# Designing a nanobody against an ArnR1-like winged helix-turn-helix domain

The binder covers a patch formed by the end of a helix and the two adjoining strands, together with their loops. The target is an ArnR1-like winged helix-turn-helix domain-containing protein from unclassified Nitrososphaerota, possibly one domain of a longer chain. All structures and binding outcomes here are computational predictions, and none has been measured.

Target sequence: MKSVFANRKKRSRDEIIASILFTAKQGTSKTGIMYANYLSFSQLNKYLIFGVKSKIIYLNGDGKYFTTPKGLEYLKCFEEVHNIENSAVAKRKLLDEILAGEDYT

Starting nanobody: QVQLQESGGGLVQAGGSLRLSCAASGSTISDAVNGWYRQAPGKQREFVAISAGDITEYAGSVKGRFTISRDNAKNTVYLQMNSLEPEDTAVYYCNVWDPSGDYWGQGTQVTVSA

The predicted pose of the binder on its target:
Amino acid sequence: MKSVFANRKKRSRDEIIASILFTAKQGTSKTGIMYANYLSFSQLNKYLIFGVKSKIIYLNGDGKYFTTPKGLEYLKCFEEVHNIENSAVAKRKLLDEILAGEDYT
Amino acid sequence: QVQLQESGGGLVQAGGSLRLSCAASGSTISDAVNGWYRQAPGKQREFVAISAGDITEYAGSVKGRFTISRDNAKNTVYLQMNSLEPEDTAVYYCNVWDPSGDYWGQGTQVTVSA
Repeated sequence: MKSVFANRKKRSRDEIIASILFTAKQGTSKTGIMYANYLSFSQLNKYLIFGVKSKIIYLNGDGKYFTTPKGLEYLKCFEEVHNIENSAVAKRKLLDEILAGEDYT
Repeated sequence: QVQLQESGGGLVQAGGSLRLSCAASGSTISDAVNGWYRQAPGKQREFVAISAGDITEYAGSVKGRFTISRDNAKNTVYLQMNSLEPEDTAVYYCNVWDPSGDYWGQGTQVTVSA
């Protein structure tokens, strides 16, 4: 068995942002976002600063983060892109399977 | 109706200081994200400073020289600008936003002469 860590795919920036926005839909603490998204304190701070500057996440007076309407739009678009990419990957695999074992040489 | 009025701009020599004020009416700034942006002629509007809860952040070019603050009793956001450089010449805009609205002032001109 290969290491589980050897098989883990690195998350893109967009995946991390989308995951944070999903976590914060109903409001959550900074700690709640950190644990749900497997982020270090330093990583989370960078994403939250970006999110507030971009107006996709909002910090209220009680220290809770909420996904904004703009953030929900981003999340919806991300999910649509992700579905299209998965479809494309599946089609490319089918092309490879149709040609499995063939040698162009 | 929410209105933001910037003031405190003007002409200043390089190395000088100015304090910009942004007075809000029709909404409170205490629970909102408060920010300053600027736009030089022919350039895109750029981020200067932001304050939201325990978050305070500055553009790299102004860090250490500019300080954002607020006076909740006066419903006013400030930008203290020290050690001004000619590159700081721009129209400065106040931004106040929360989930219910995103409000901008009309801007105040800051001109820094060499």

Residues are numbered sequentially along each chain, not by an antibody scheme. Each variant is built on the best design so far and compared with it.

## Ala52→Leu and Pro99→Lys

Ala52→Leu in CDR2 with Pro99→Lys in CDR3 is disfavored by the calculation. Ala52 only grazes the target's Val52 and Leu59, while Pro99 rests on its Tyr58. The variant has no reliable pose, and the pairing hides each mutation's share. The starting design stays.

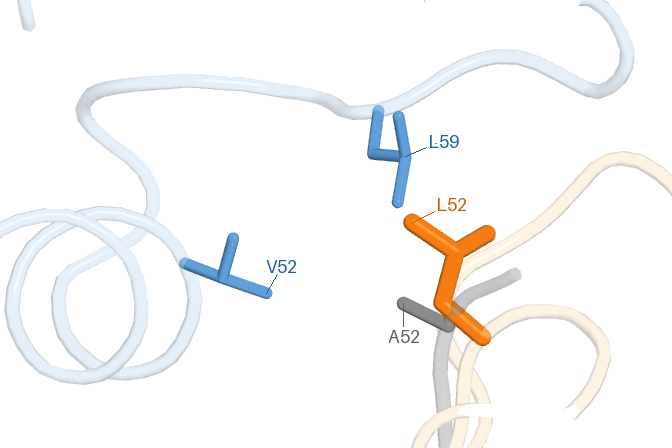
Ala52→Leu near target Val52 and Leu59, overlaid on the earlier pose, with the old side chain gray, the new one orange and target residues blue. Throughout, dashed lines are the polar contacts of just the one model drawn; the text goes by what most predictions agree on, which may be fewer bonds.

## Gly53→Tyr

The calculation favors Gly53→Tyr in CDR2. Glycine hardly reaches target Leu59, whereas tyrosine lies against Leu59 and the Gly61–Asp62–Gly63 turn. A flat ring plausibly suits a turn whose glycines leave the backbone exposed. The binder's Asp31 also gains a hydrogen bond to the backbone of target Gly61, and its Ile55 reaches target Ile49. This becomes the best design so far.

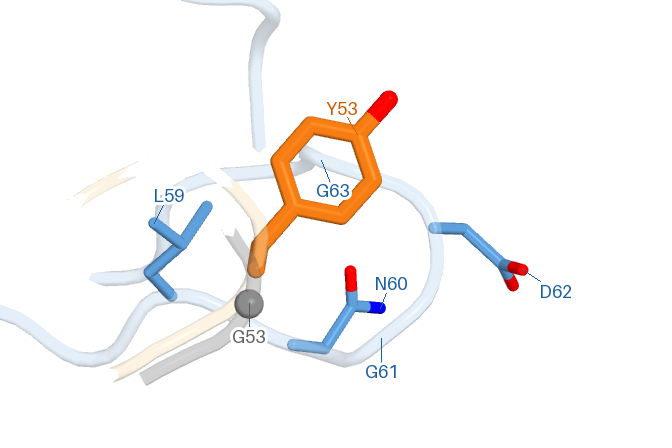
Gly53→Tyr beside target residues Leu59 to Gly63.

## Asp31→Tyr and Asp102→Ser

Together, Asp31→Tyr in CDR1 and Asp102→Ser in CDR3 are strongly disfavored. Asp31 makes a backbone hydrogen bond to target Tyr58 and also bonds to the Gly61 backbone, while Asp102 forms a salt bridge with target Lys55. No dependable pose emerges. Uncharged serine cannot keep that bridge, but either mutation could be responsible, and both are dropped.

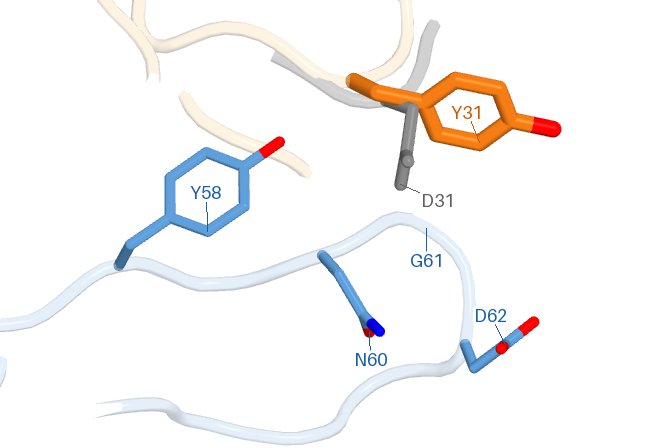
Asp31→Tyr near target Tyr58, Asn60, Gly61 and Asp62.

## Val33→Leu and Tyr53→Ile

Val33→Leu in CDR1 with Tyr53→Ile is also heavily disfavored. Val33 sits against the target's Val52 and Tyr58, and Tyr53 covers its turn. The variant's placement is uncertain. Leucine may crowd the first site, or isoleucine may cover the second poorly. Neither is kept.

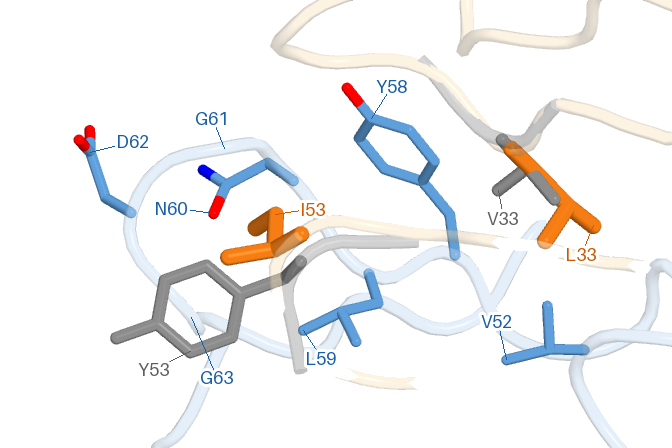
Tyr53→Ile and Val33→Leu, overlaid on the earlier pose, with target Val52 and Tyr58 to Gly63.

## Ala52→Ile

Ala52→Ile is strongly disfavored by the calculation. The binder's alanine now nestles against target Leu59, and with isoleucine the complex cannot be modelled confidently. There may be too little room for a side chain that branches so near the backbone. Alanine stays.

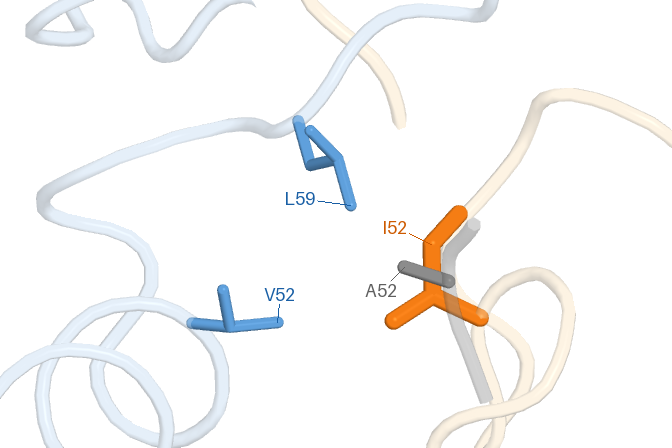
Ala52→Ile beside target Val52 and Leu59.

## Ile55→Arg

The calculation strongly disfavors Ile55→Arg in CDR2. Isoleucine contacts a largely hydrophobic cluster of target Leu48, Ile49, Leu59 and Tyr65. Arginine yields no trustworthy pose, probably because its charge is costly to bury there, and it is discarded.

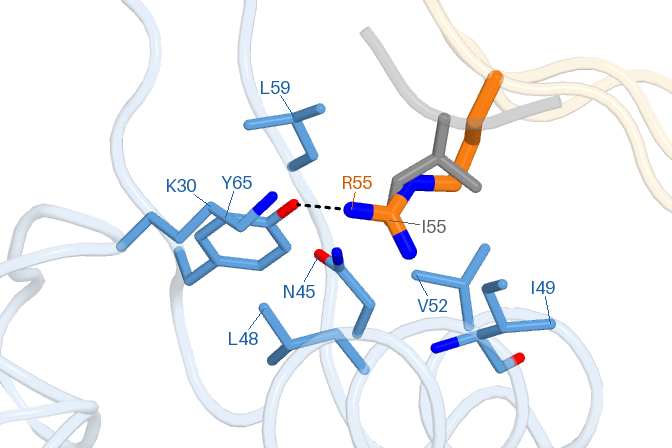
Ile55→Arg with target Lys30, Leu48, Ile49, Leu59 and Tyr65.

## Asp54→Pro

Asp54→Pro in CDR2 is disfavored by a wide margin. Aspartate forms a salt bridge with target Lys30, and the variant has no well-defined pose. Proline removes the charge and restricts the loop's backbone, either of which could matter. Asp54 is retained.

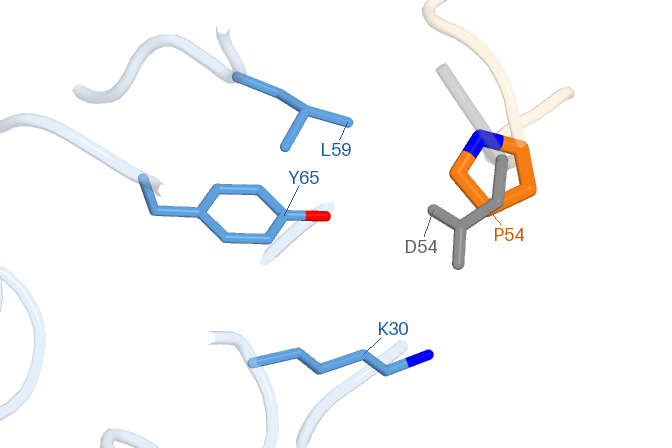
Asp54→Pro near target Lys30, Leu59 and Tyr65.

## Ala52→Leu

On its own, Ala52→Leu is disfavored. Leucine touches target Leu59 as alanine does, but the binder shifts. Its Asp31 loses the hydrogen bond to target Gly61, and its Tyr53 leaves target Asp62 and Gly63. As with isoleucine, the extra bulk appears not to fit, so alanine remains.

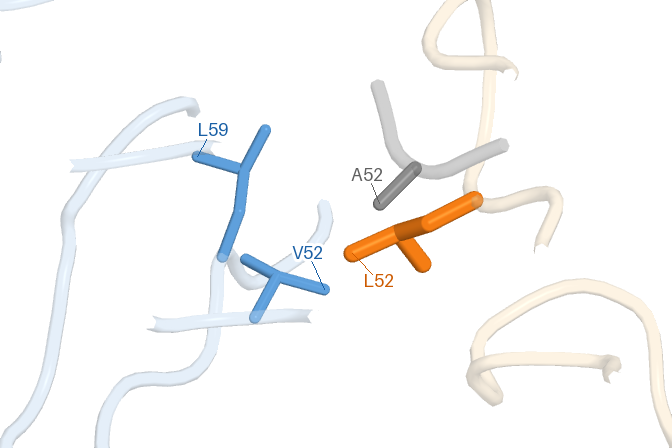
Ala52→Leu next to target Val52 and Leu59.

## Ile50→Met

Ile50→Met in CDR2 is favored by the calculation. Isoleucine lies against Val52 and Lys53 of the target helix, and methionine keeps both contacts while adding Ile49. Its longer, flexible chain presumably follows the helix surface better. This variant is now the best design so far.

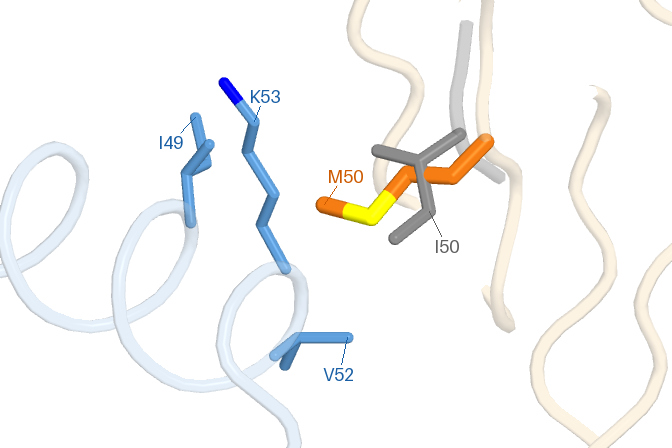
Ile50→Met against target Ile49, Val52 and Lys53.

## Met50→Ile and Trp97→Phe

Met50→Ile combined with Trp97→Phe in CDR3 is strongly disfavored. Met50 lies along the target helix, Trp97 spans the target's Val52, Lys55, Tyr58 and Thr68, and the variant cannot be placed reliably. It differs from the previous best design only by Phe97, which points to the smaller ring as the main problem. Met50 and Trp97 both stay.

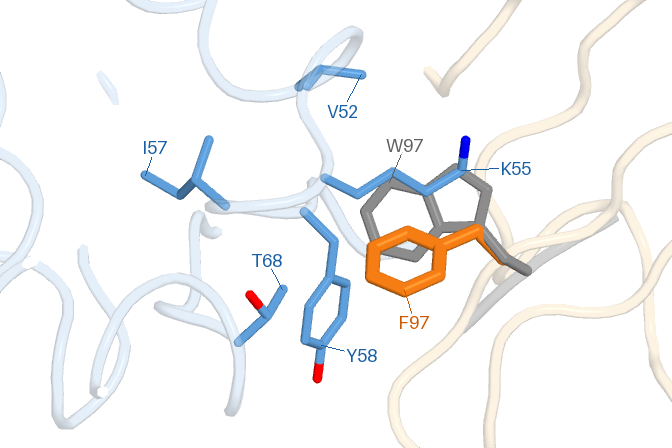
Trp97→Phe among target Val52, Lys55, Ile57, Tyr58 and Thr68.

## Asp98→Arg

The calculation heavily disfavors Asp98→Arg in CDR3. Aspartate leans on target Tyr58, and arginine leaves the binding mode unresolved. That contact alone does not explain the result, though arginine is both larger and opposite in charge. The mutation is dropped.

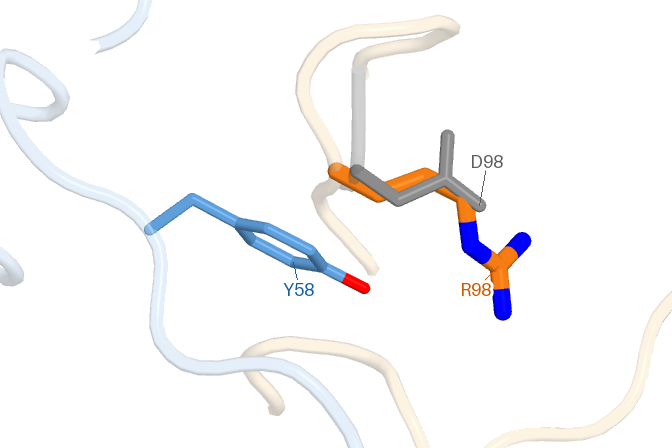
Asp98→Arg beside target Tyr58.

## Ser30→Arg and Pro99→Leu

The pair Ser30→Arg in CDR1 and Pro99→Leu is favored. Serine only brushes target Gly61, whereas arginine hydrogen-bonds to its backbone and forms a salt bridge with target Asp62. Leucine keeps proline's contact with target Tyr58 and extends to Phe66 and Thr68. Charge complementarity and wider hydrophobic packing could both contribute, and the credit cannot be divided. Both mutations enter the best design so far.

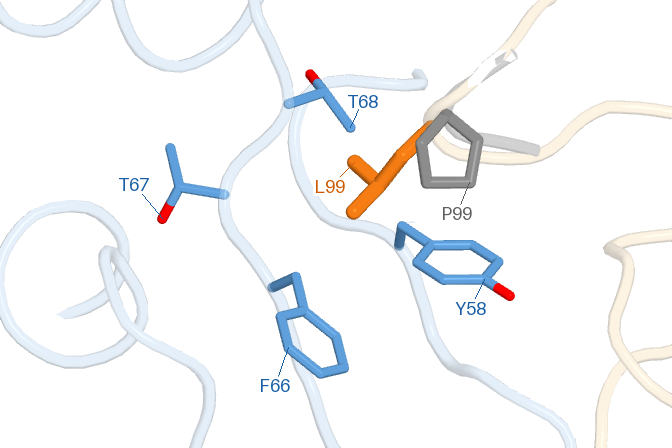
Pro99→Leu with target Tyr58, Phe66, Thr67 and Thr68.

## Ile55→Leu and Glu57→Asp

Ile55→Leu with Glu57→Asp, both in CDR2, is neither favored nor disfavored by the calculation. Ile55 at this stage touches target Val52 and Leu59, while leucine touches Leu48, Ile49 and Leu59. Aspartate keeps glutamate's contact with target Ile49 and adds a salt bridge to Lys53. These conservative swaps rearrange contacts without a net predicted gain and are not carried forward.

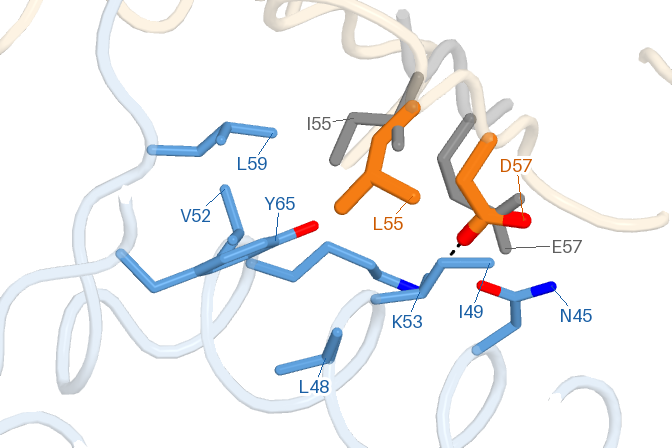
Ile55→Leu and Glu57→Asp with target Leu48, Ile49, Val52, Lys53 and Leu59.

## Leu99→Arg

Leu99→Arg is strongly disfavored. Leucine covers the target's Tyr58, Phe66 and Thr68, and arginine gives no credible pose. This partly aromatic patch seems to prefer a nonpolar partner, which also fits the earlier variant containing Lys99. Leucine is kept.

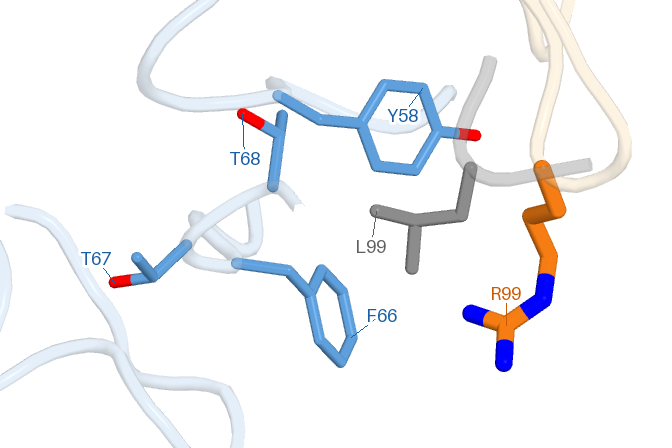
Leu99→Arg, overlaid on the earlier pose, near target Tyr58, Phe66 and Thr68.

## Asp31→Arg and Tyr53→Gln

The calculation strongly disfavors Asp31→Arg together with Tyr53→Gln. Asp31 makes its backbone hydrogen bond to target Tyr58, and Tyr53 lies over Leu59 and the turn. The variant's pose is uncertain. It reverses a charge and removes a ring at once, so the cause is ambiguous, and neither mutation is adopted.

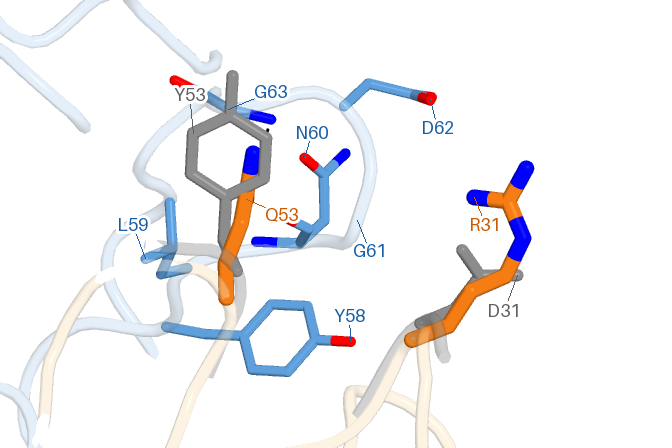
Tyr53→Gln and Asp31→Arg beside target Tyr58 to Gly63.

## Leu99→Asn

Leu99→Asn is disfavored by a large margin. The binder moves to a different pose, in which asparagine hydrogen-bonds with the backbone of target Arg13 and Asp14 and rests against Asp14. The contacts with target Tyr58, Phe66 and Thr68 are gone, again suggesting that a polar side chain serves that patch poorly. Leu99 stays.

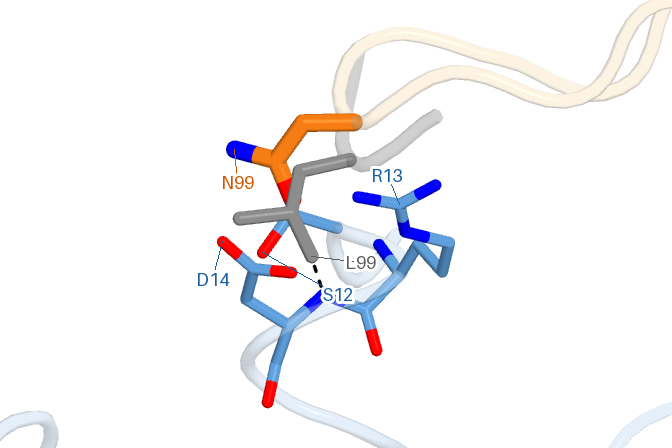
Leu99→Asn near target Ser12, Arg13 and Asp14, with the old binder overlaid on the new pose.

## Glu57→Ile

Glu57→Ile is strongly disfavored by the calculation. Glutamate touches target Ile49, yet the more hydrophobic isoleucine produces no reliable pose. The contact does not explain this, although the tolerated Asp57 variant hints that a negative charge near target Lys53 is useful. Glutamate remains.

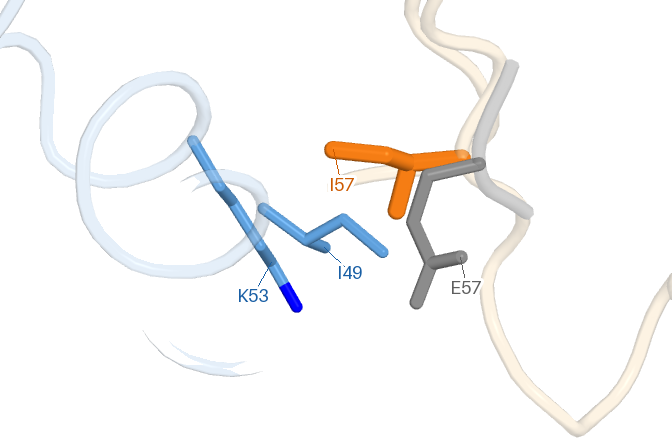
Glu57→Ile near target Ile49 and Lys53.

## The final design

The best design overall carries Ser30→Arg, Ile50→Met, Gly53→Tyr and Pro99→Leu. The calculation strongly favors it over the start and models its interface with confidence.

Final nanobody: QVQLQESGGGLVQAGGSLRLSCAASGSTIRDAVNGWYRQAPGKQREFVAMSAYDITEYAGSVKGRFTISRDNAKNTVYLQMNSLEPEDTAVYYCNVWDLSGDYWGQGTQVTVSA

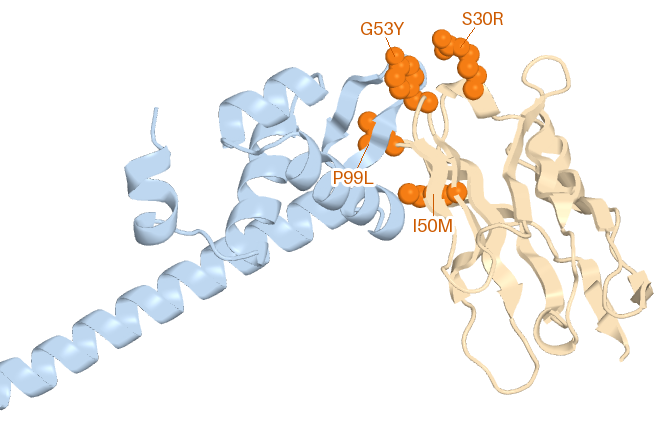
The final complex, with the target pale blue, the binder pale orange and the side chains that differ from the start as orange spheres.

## What this target wants from a binder

The predictions favor broad nonpolar coverage of the helix and strands. The binder's Met50, Val33, Ile55 and framework Phe47 share the target's Ile49, Val52, Lys53 and Leu59. Trp97 links the helix to target Tyr58 and appears to need its large ring. Position 99 suits a hydrophobic side chain such as leucine against target Tyr58, Phe66 and Thr68. Tyrosine at 53 covers the target's turn, while neighboring position 52 does best as a small alanine.

Polar contacts complete the modelled interface. The binder's Arg30 pairs with target Asp62, its Asp31 makes a backbone hydrogen bond to target Tyr58, and its Asn95 and Asp102 engage target Lys55. The evidence for positions 30, 31, 33 and 102 comes only from paired mutations, and Asn95 and Phe47 are untested.

On the binder, the predictions argue against bulk at 52, arginine at 55 or 98, polar or positive side chains at 99, and replacing the acidic residues at 54 and 57 with proline and isoleucine, respectively.